Shaping a nanobody against a DUF5605 domain

A tryptophan sits in a loop of the DUF5605 domain-containing protein from Actinomycetes, close to a methionine on the adjoining strand. Our starting nanobody covers both with its framework, while its CDR loops reach across the neighboring surface.

Target sequence: MPDGRIDPLPSDWDAPWGGSGGVQLVYFGFNRPRFRTIVRDPADEWIVDVVDTWGMTVTRVPGVFSGSFRVELPARQFMAIRLTKVLS

Starting nanobody: QVQLQESGGGLVQAGGSLRLSCAASGTISRFDTVGWYRQAPGKERELVAGIFIGDEINYADSVKSRFTISRDNAKNTVYLQMNSLKPEDTAVYYCAAMRLLGDLATYWGQGTQVTVSS

Co-folded model of the target and the binder:
Amino acid sequence: MPDGRIDPLPSDWDAPWGGSGGVQLVYFGFNRPRFRTIVRDPADEWIVDVVDTWGMTVTRVPGVFSGSFRVELPARQFMAIRLTKVLS
Amino acid sequence: QVQLQESGGGLVQAGGSLRLSCAASGTISRFDTVGWYRQAPGKERELVAGIFIGDEINYADSVKSRFTISRDNAKNTVYLQMNSLKPEDTAVYYCAAMRLLGDLATYWGQGTQVTVSS
Repeated sequence: MPDGRIDPLPSDWDAPWGGSGGVQLVYFGFNRPRFRTIVRDPADEWIVDVVDTWGMTVTRVPGVFSGSFRVELPARQFMAIRLTKVLS
Repeated sequence: QVQLQESGGGLVQAGGSLRLSCAASGTISRFDTVGWYRQAPGKERELVAGIFIGDEINYADSVKSRFTISRDNAKNTVYLQMNSLKPEDTAVYYCAAMRLLGDLATYWGQGTQVTVSS
């Protein structure tokens, strides 16, 4: 595992693969999730990107998210969610 | 600025072998995914082989067992060993990479032509 790996949060039943400077990545590998519910400190705000590592594409989920939020996924393998903390 | 440059393409007879190289101007180990893609004329670009997050290696079904992807971090290079080549493998081959944990970035090489004659 490359540097930057972080431990899973209680709400992340899939292991996150890393974080750096307010960025977190949750990678699903061979799983084909239809969604994931992300739970973070409600004081923090996040920008969410859905990453297709097979297709090398990134899709921004519109809006800014906090607390508990649901991220829709296309039920494909090798997907990731990238969370970027909004810094104030 | 990271740049990717492919080399090693060319003309080869069916059944032959080629080894493609992808040299990166930045540190290749800092990419979270690296892979080889190909595009034949009139067709969509498709994944051939990739080293995914966690060093997981995956191949397109059409090349499985014939192609091998590898990475040499000391040389900052990604390779594609292509054996038992078929005319259907004729395409421009592209190297691509994503950085996901730092600043989000996707990089594509310029491409190298592979032509397999019958």

Every structure and binding outcome here is computed, not measured. Numbering runs sequentially along each chain, with no antibody scheme. Each mutant is built on the current lead, the best design so far, and edits always refer to the nanobody.

Honestly, Phe52Leu + Gly54Ser + Glu56Leu looks like a wash for predicted binding. Leu52 covers target Trp54 and Phe78 as the phenylalanine did, and Leu56 adds Phe78 to its contact with target Phe30. Ser54 finds no lasting partner. The starting design stays.

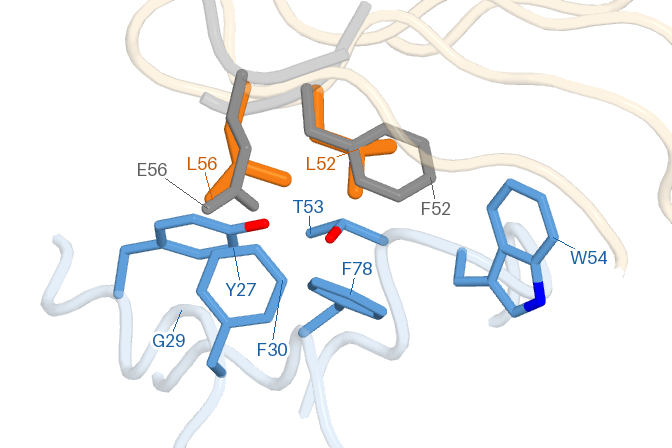
Phe52Leu and Glu56Leu near target Phe30, Trp54 and Phe78, with old side chains gray, new ones orange and the target blue. Each close-up shows one of several predicted models, with close polar atoms joined by dashes; the discussion ignores those that don't recur across predictions.

So, Met98Phe + Leu101Ser + Leu104Val versus the current lead: the mutant is predicted to bind far more weakly. No reliable complex emerges. Met98 lay against target Val51 and Met56, and Leu104 against Val58 and Arg82, so a rigid ring and a shorter branch may fit poorly there.

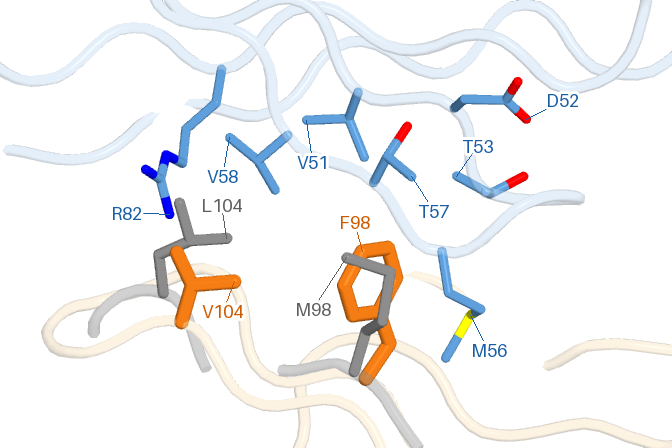
Met98Phe and Leu104Val near target Val51, Met56, Val58 and Arg82.

Against the target, Ile53Thr + Leu100Tyr is expected to perform much worse than the current lead, and its placement is uncertain. Ile53 touched target Trp17 and Tyr27, while Leu100 met Leu25 and Val51. Added polarity or bulk could upset these greasy contacts.

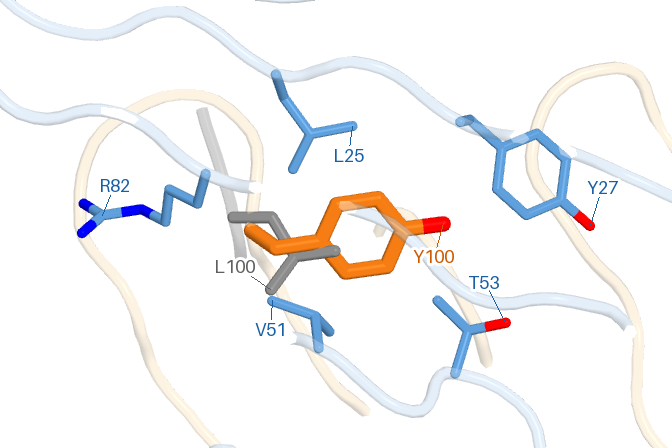
Leu100Tyr near target Leu25, Val51 and Arg82.

Asp32Asn + Thr33Val looks like an improvement in predicted binding, and becomes the current lead. Val33 rests on target Thr53 as the threonine did, and position 32 has no stable partner before or after. The contacts don't explain the gain, though the edits remove a charge and a hydroxyl.

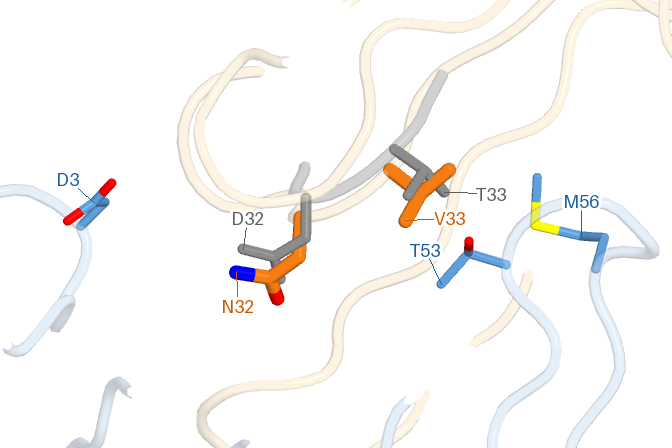
Thr33Val and Asp32Asn near target Asp3, Thr53 and Met56.

Next, Gly54Phe + Leu100Ile + Thr106Ile versus the current lead: the model predicts tighter binding, and we keep all three edits. Where glycine offered nothing, Phe54 meets target Ile6, Pro16, Gly18 and Tyr27. Ile100 preserves the leucine's contacts, and Ile106 extends from target Met56 to Thr57. The nanobody's Asn32 also gains a hydrogen bond to the backbone of target Gly4. More buried nonpolar surface plausibly helps, though the credit can't be divided.

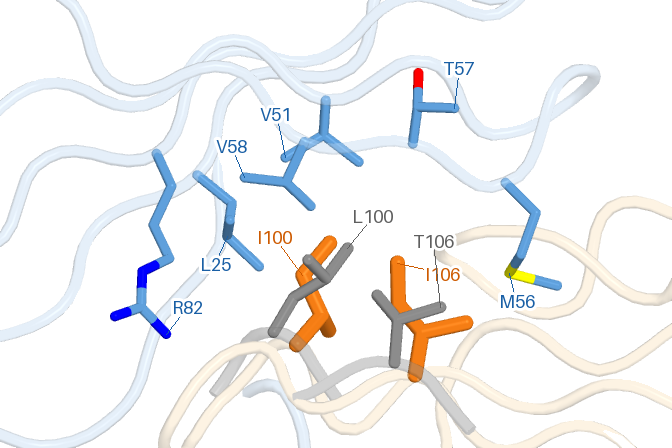
Leu100Ile and Thr106Ile near target Leu25, Val51, Met56 and Thr57.

The Ser29Ala + Leu101Gly + Gly102Arg mutant is predicted to perform worse than the current lead. Gly101 gives up the leucine's contacts with target Gly4, Arg5, Ile6, Gly19 and Ser20, and takes over the backbone hydrogen bond to target Arg82 from position 102. Arg102 leans on target Asp3, perhaps too little in return. Position 29 loses only a glancing contact.

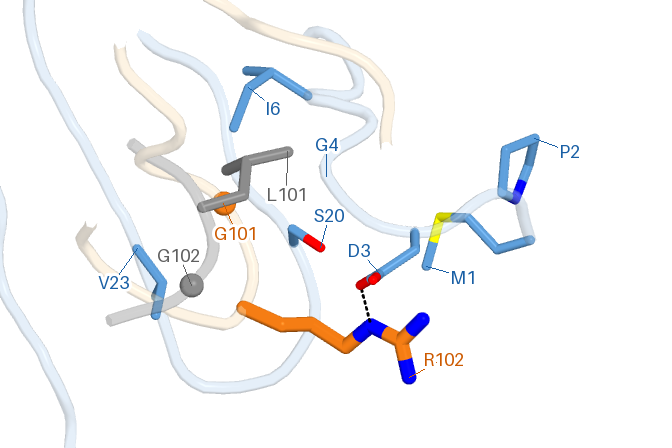
Leu101Gly and Gly102Arg near target Asp3, Gly4, Ile6 and Ser20.

Honestly, Ser29Arg + Phe54Leu + Tyr59Arg looks like a step backward in the model. Neither arginine finds a steady partner. Leu54 keeps target Tyr27 but lets go of Ile6, Pro16 and Gly18, suggesting that it spans this patch less well than the ring.

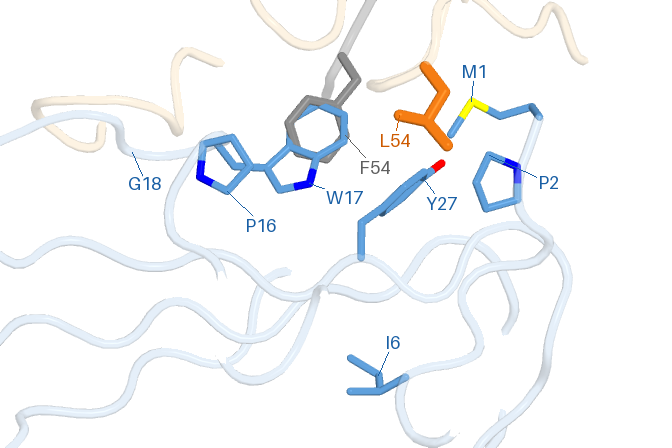
Phe54Leu near target Ile6, Pro16, Gly18 and Tyr27.

So, Arg30Ser + Gly102Arg versus the current lead: predicted binding falls sharply. The salt bridge to target Asp3 passes from Arg30 to Arg102, but position 102 loses its backbone hydrogen bond to target Arg82. The nanobody's Met98 and Ile100 also slip off target Val58 and Val51, respectively, hinting that CDR3 sits less well.

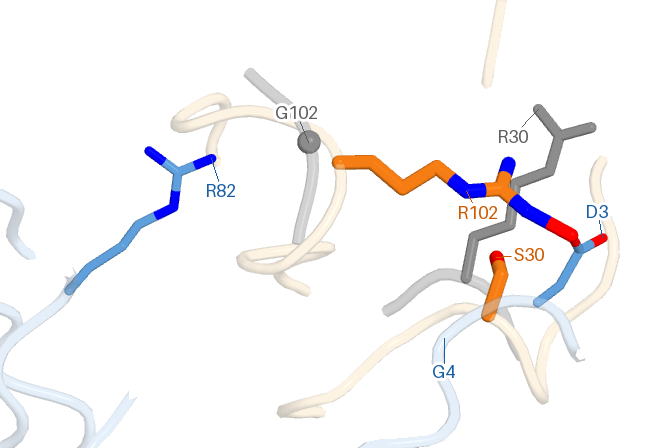
Arg30Ser and Gly102Arg near target Asp3, Gly4 and Arg82.

Against the target, Asn32Ala + Tyr59Phe + Leu101Phe fares much worse than the current lead in the prediction. Ala32 loses the hydrogen bond to target Gly4 and the contact with Ile6. Phe101 leaves target Gly4, Arg5 and Ile6 and picks up Asp3, Val23 and Leu25, while position 59 stays peripheral. A looser hold on the target's N-terminal stretch may be the cost.

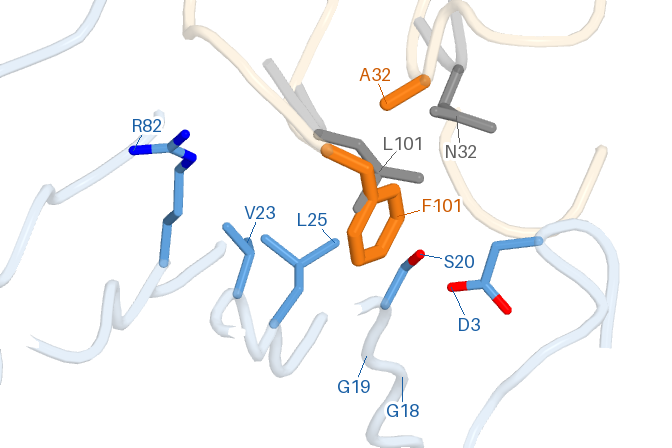
Leu101Phe and Asn32Ala near target Asp3, Val23 and Leu25.

Val33Asn + Asn58Phe looks like a big step backward for predicted binding. Asn33 hydrogen-bonds to the backbone of target Thr53 but leaves Met56, and the nanobody's Tyr37 loses its own bond to that backbone. Phe58 adds target Phe30 to the existing Phe78 contact, evidently without making up the difference.

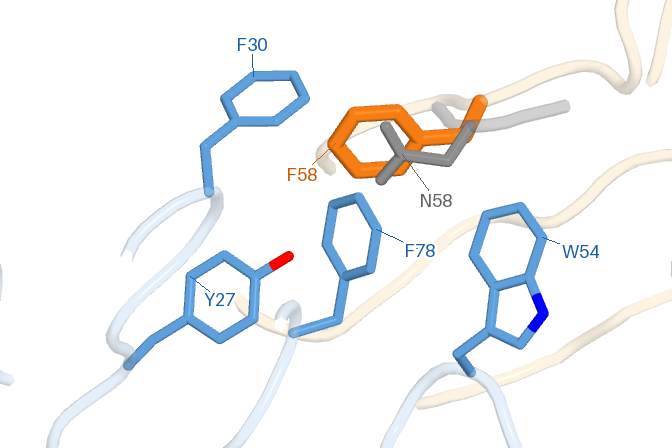
Asn58Phe near target Phe30, Trp54 and Phe78.

Now Ala96Phe + Leu101Phe + Leu104Ile versus the current lead: binding is expected to be far weaker, with no dependable docked structure. Ala96 sat directly against target Met56, where a ring may not fit. The other edits also reshape side chains that touched the target, so the cause stays open.

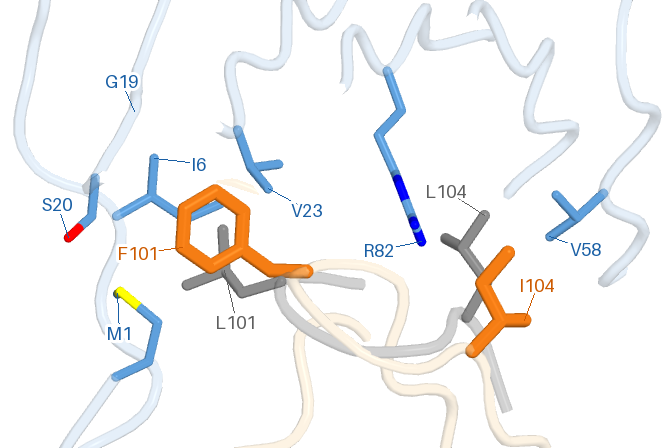
Leu101Phe and Leu104Ile near target Ile6, Ser20, Val58 and Arg82.

The Arg30Ser + Phe54Leu + Glu56Gln mutant is modelled as performing below the current lead. Ser30 drops the salt bridge to target Asp3, and Leu54 retains only target Ile6. Gln56 keeps the hydrogen bond to target Tyr27 and adds Phe30. Again, leucine covers less than phenylalanine at position 54.

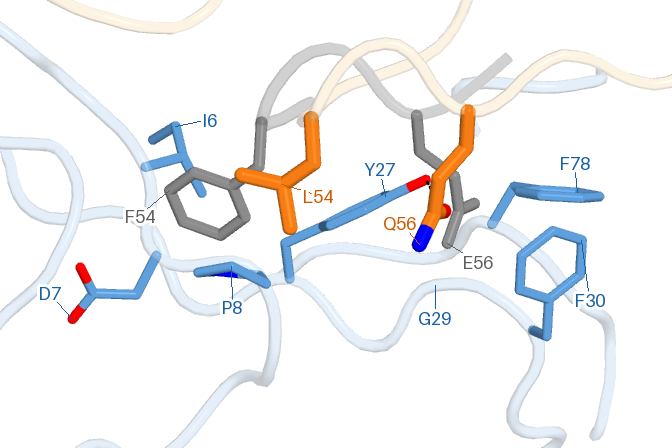
Phe54Leu and Glu56Gln near target Ile6, Tyr27 and Phe30.

Honestly, Asn32Asp + Ile106Thr looks like a large predicted loss. Both edits restore starting residues. Asp32 loses the hydrogen bond to the backbone of target Gly4, perhaps because a carboxylate cannot donate one as an amide can. Thr106 gains a bond to the backbone of target Met56 but gives up Thr57.

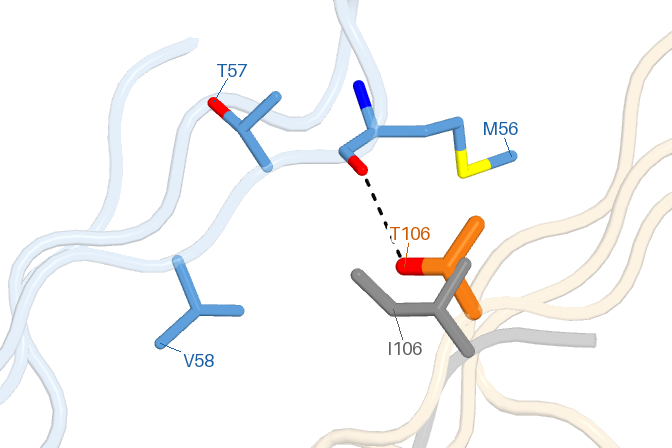
Ile106Thr near target Met56, Thr57 and Val58.

So, Ile53Val + Phe54Trp + Ala97Pro versus the current lead: the mutant is predicted to bind much more weakly, and the model cannot settle on a complex. Ile53 and Phe54 both touched target Tyr27, and resizing them may spoil that fit. Proline could also distort the base of CDR3.

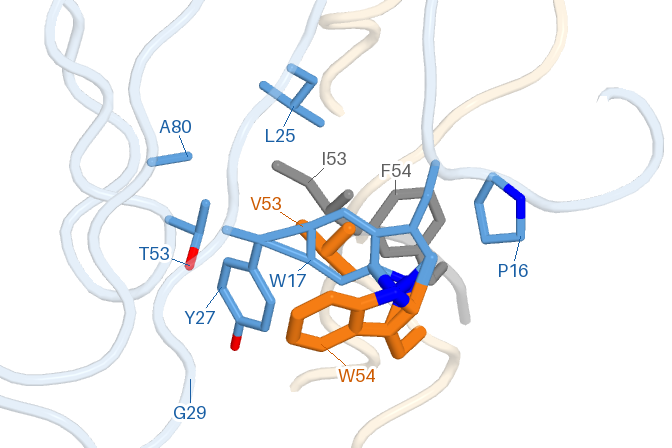
Phe54Trp and Ile53Val near target Pro16, Tyr27 and Thr53.

Against the target, Arg30Ser + Leu101Gly + Gly102Arg is predicted to outperform the current lead, and replaces it. The salt bridge to target Asp3 goes, but Arg102 now lies along target Met1 and Val23 and hydrogen-bonds to the backbone of Gly21. The backbones of Gly101 and Arg102 both bond to target Arg82. In CDR1, Ser29 and Phe31 gain backbone bonds to target Arg5, and Asn32 switches to the backbone of target Ile6.

Only Leu101Gly separates this mutant from the much weaker Arg30Ser + Gly102Arg, so glycine matters here, perhaps by letting the loop resettle. Yet the same CDR3 pair lost ground with Ala29 and Arg30, which suggests that the two loops work together.

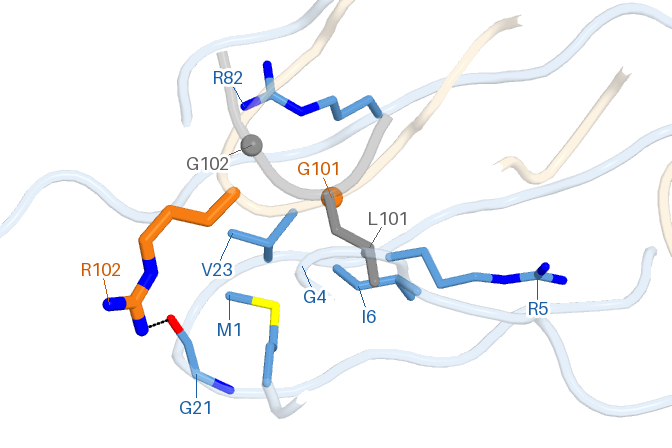
Leu101Gly and Gly102Arg near target Met1, Gly21, Val23 and Arg82.

Asn32Lys + Phe52Leu + Arg99Gly looks like a major setback in the model, which finds no trustworthy binding arrangement. Asn32 and Arg99 both touched target Arg5, and Phe52 covered Thr53 and Trp54. Leu52 was tolerated in an earlier mutant, so suspicion leans toward the other two edits.

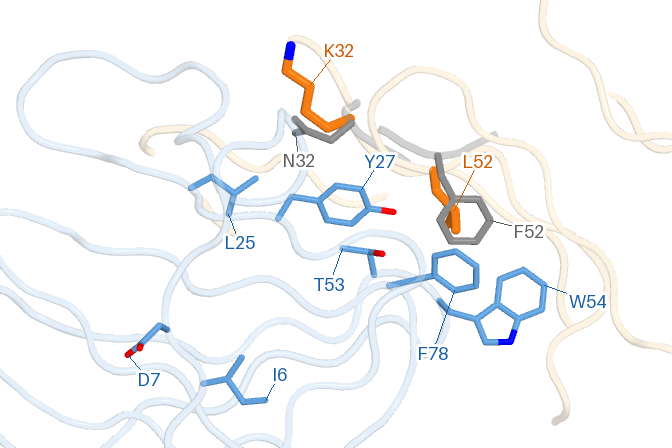
Phe52Leu and Asn32Lys near target Ile6, Thr53 and Trp54.

And Phe31Tyr + Asn58Lys + Gly101Glu versus the current lead: predicted binding is far weaker. Glu101 touches target Ile6 but loses the backbone bond to Arg82. The nanobody's Ser29, Tyr31 and Asn32 all lose their bonds to target Arg5 or Ile6, while Lys58 adds a contact with target Trp54. The broken hydrogen-bond network is a likely explanation.

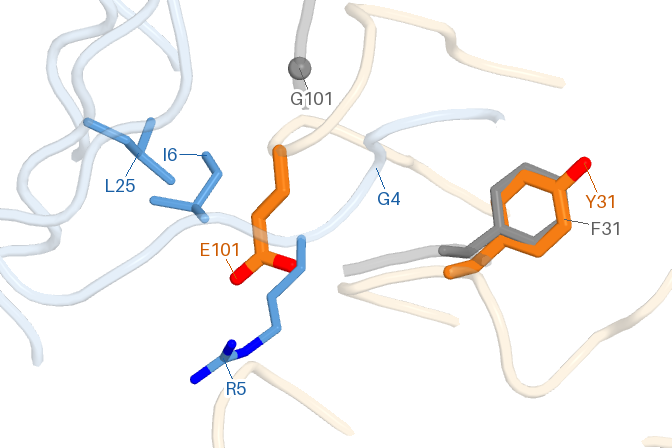
Gly101Glu and Phe31Tyr near target Gly4, Arg5 and Ile6.

The best design overall carries Arg30Ser + Asp32Asn + Thr33Val + Gly54Phe + Leu100Ile + Leu101Gly + Gly102Arg + Thr106Ile. It is predicted to bind far better than the start, with a confidently modelled interface.

Final nanobody: QVQLQESGGGLVQAGGSLRLSCAASGTISSFNVVGWYRQAPGKERELVAGIFIFDEINYADSVKSRFTISRDNAKNTVYLQMNSLKPEDTAVYYCAAMRIGRDLAIYWGQGTQVTVSS

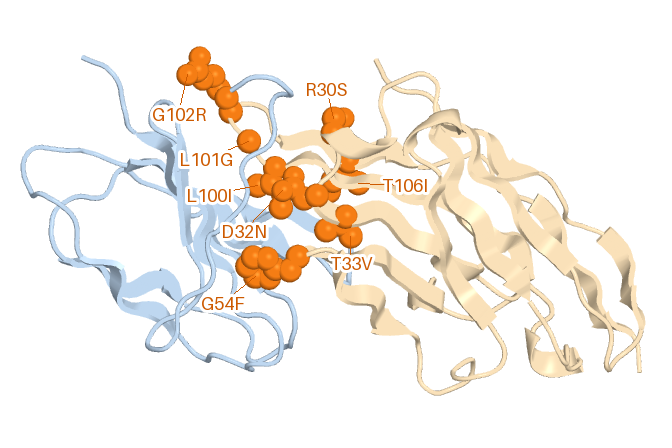
The final complex, with the target pale blue, the nanobody pale orange and side chains that differ from the start as orange spheres.

For this target, the predictions favor a largely nonpolar core. The nanobody's Tyr37, Leu47 and Phe52 hold target Trp54, while Val33, Ala96, Met98, Ile106 and Trp108 surround target Met56. Aliphatic side chains at nanobody positions 100 and 104 suit target Leu25, Val58 and Arg82. Ile53 and Phe54 of the nanobody cover target Tyr27 and nearby prolines.

Around that core, they favor hydrogen bonds involving backbone atoms: CDR1, with a neutral amide at position 32, engages target Arg5 and Ile6, and the nanobody's Gly101 and Arg102, in company with Ser30, engage target Arg82. They disfavor mutants with rings at nanobody positions 96, 98, 100 or 101, a charge at 32, or leucine or tryptophan at 54. Since those edits always came with others, they are warnings about combinations more than verdicts on single residues.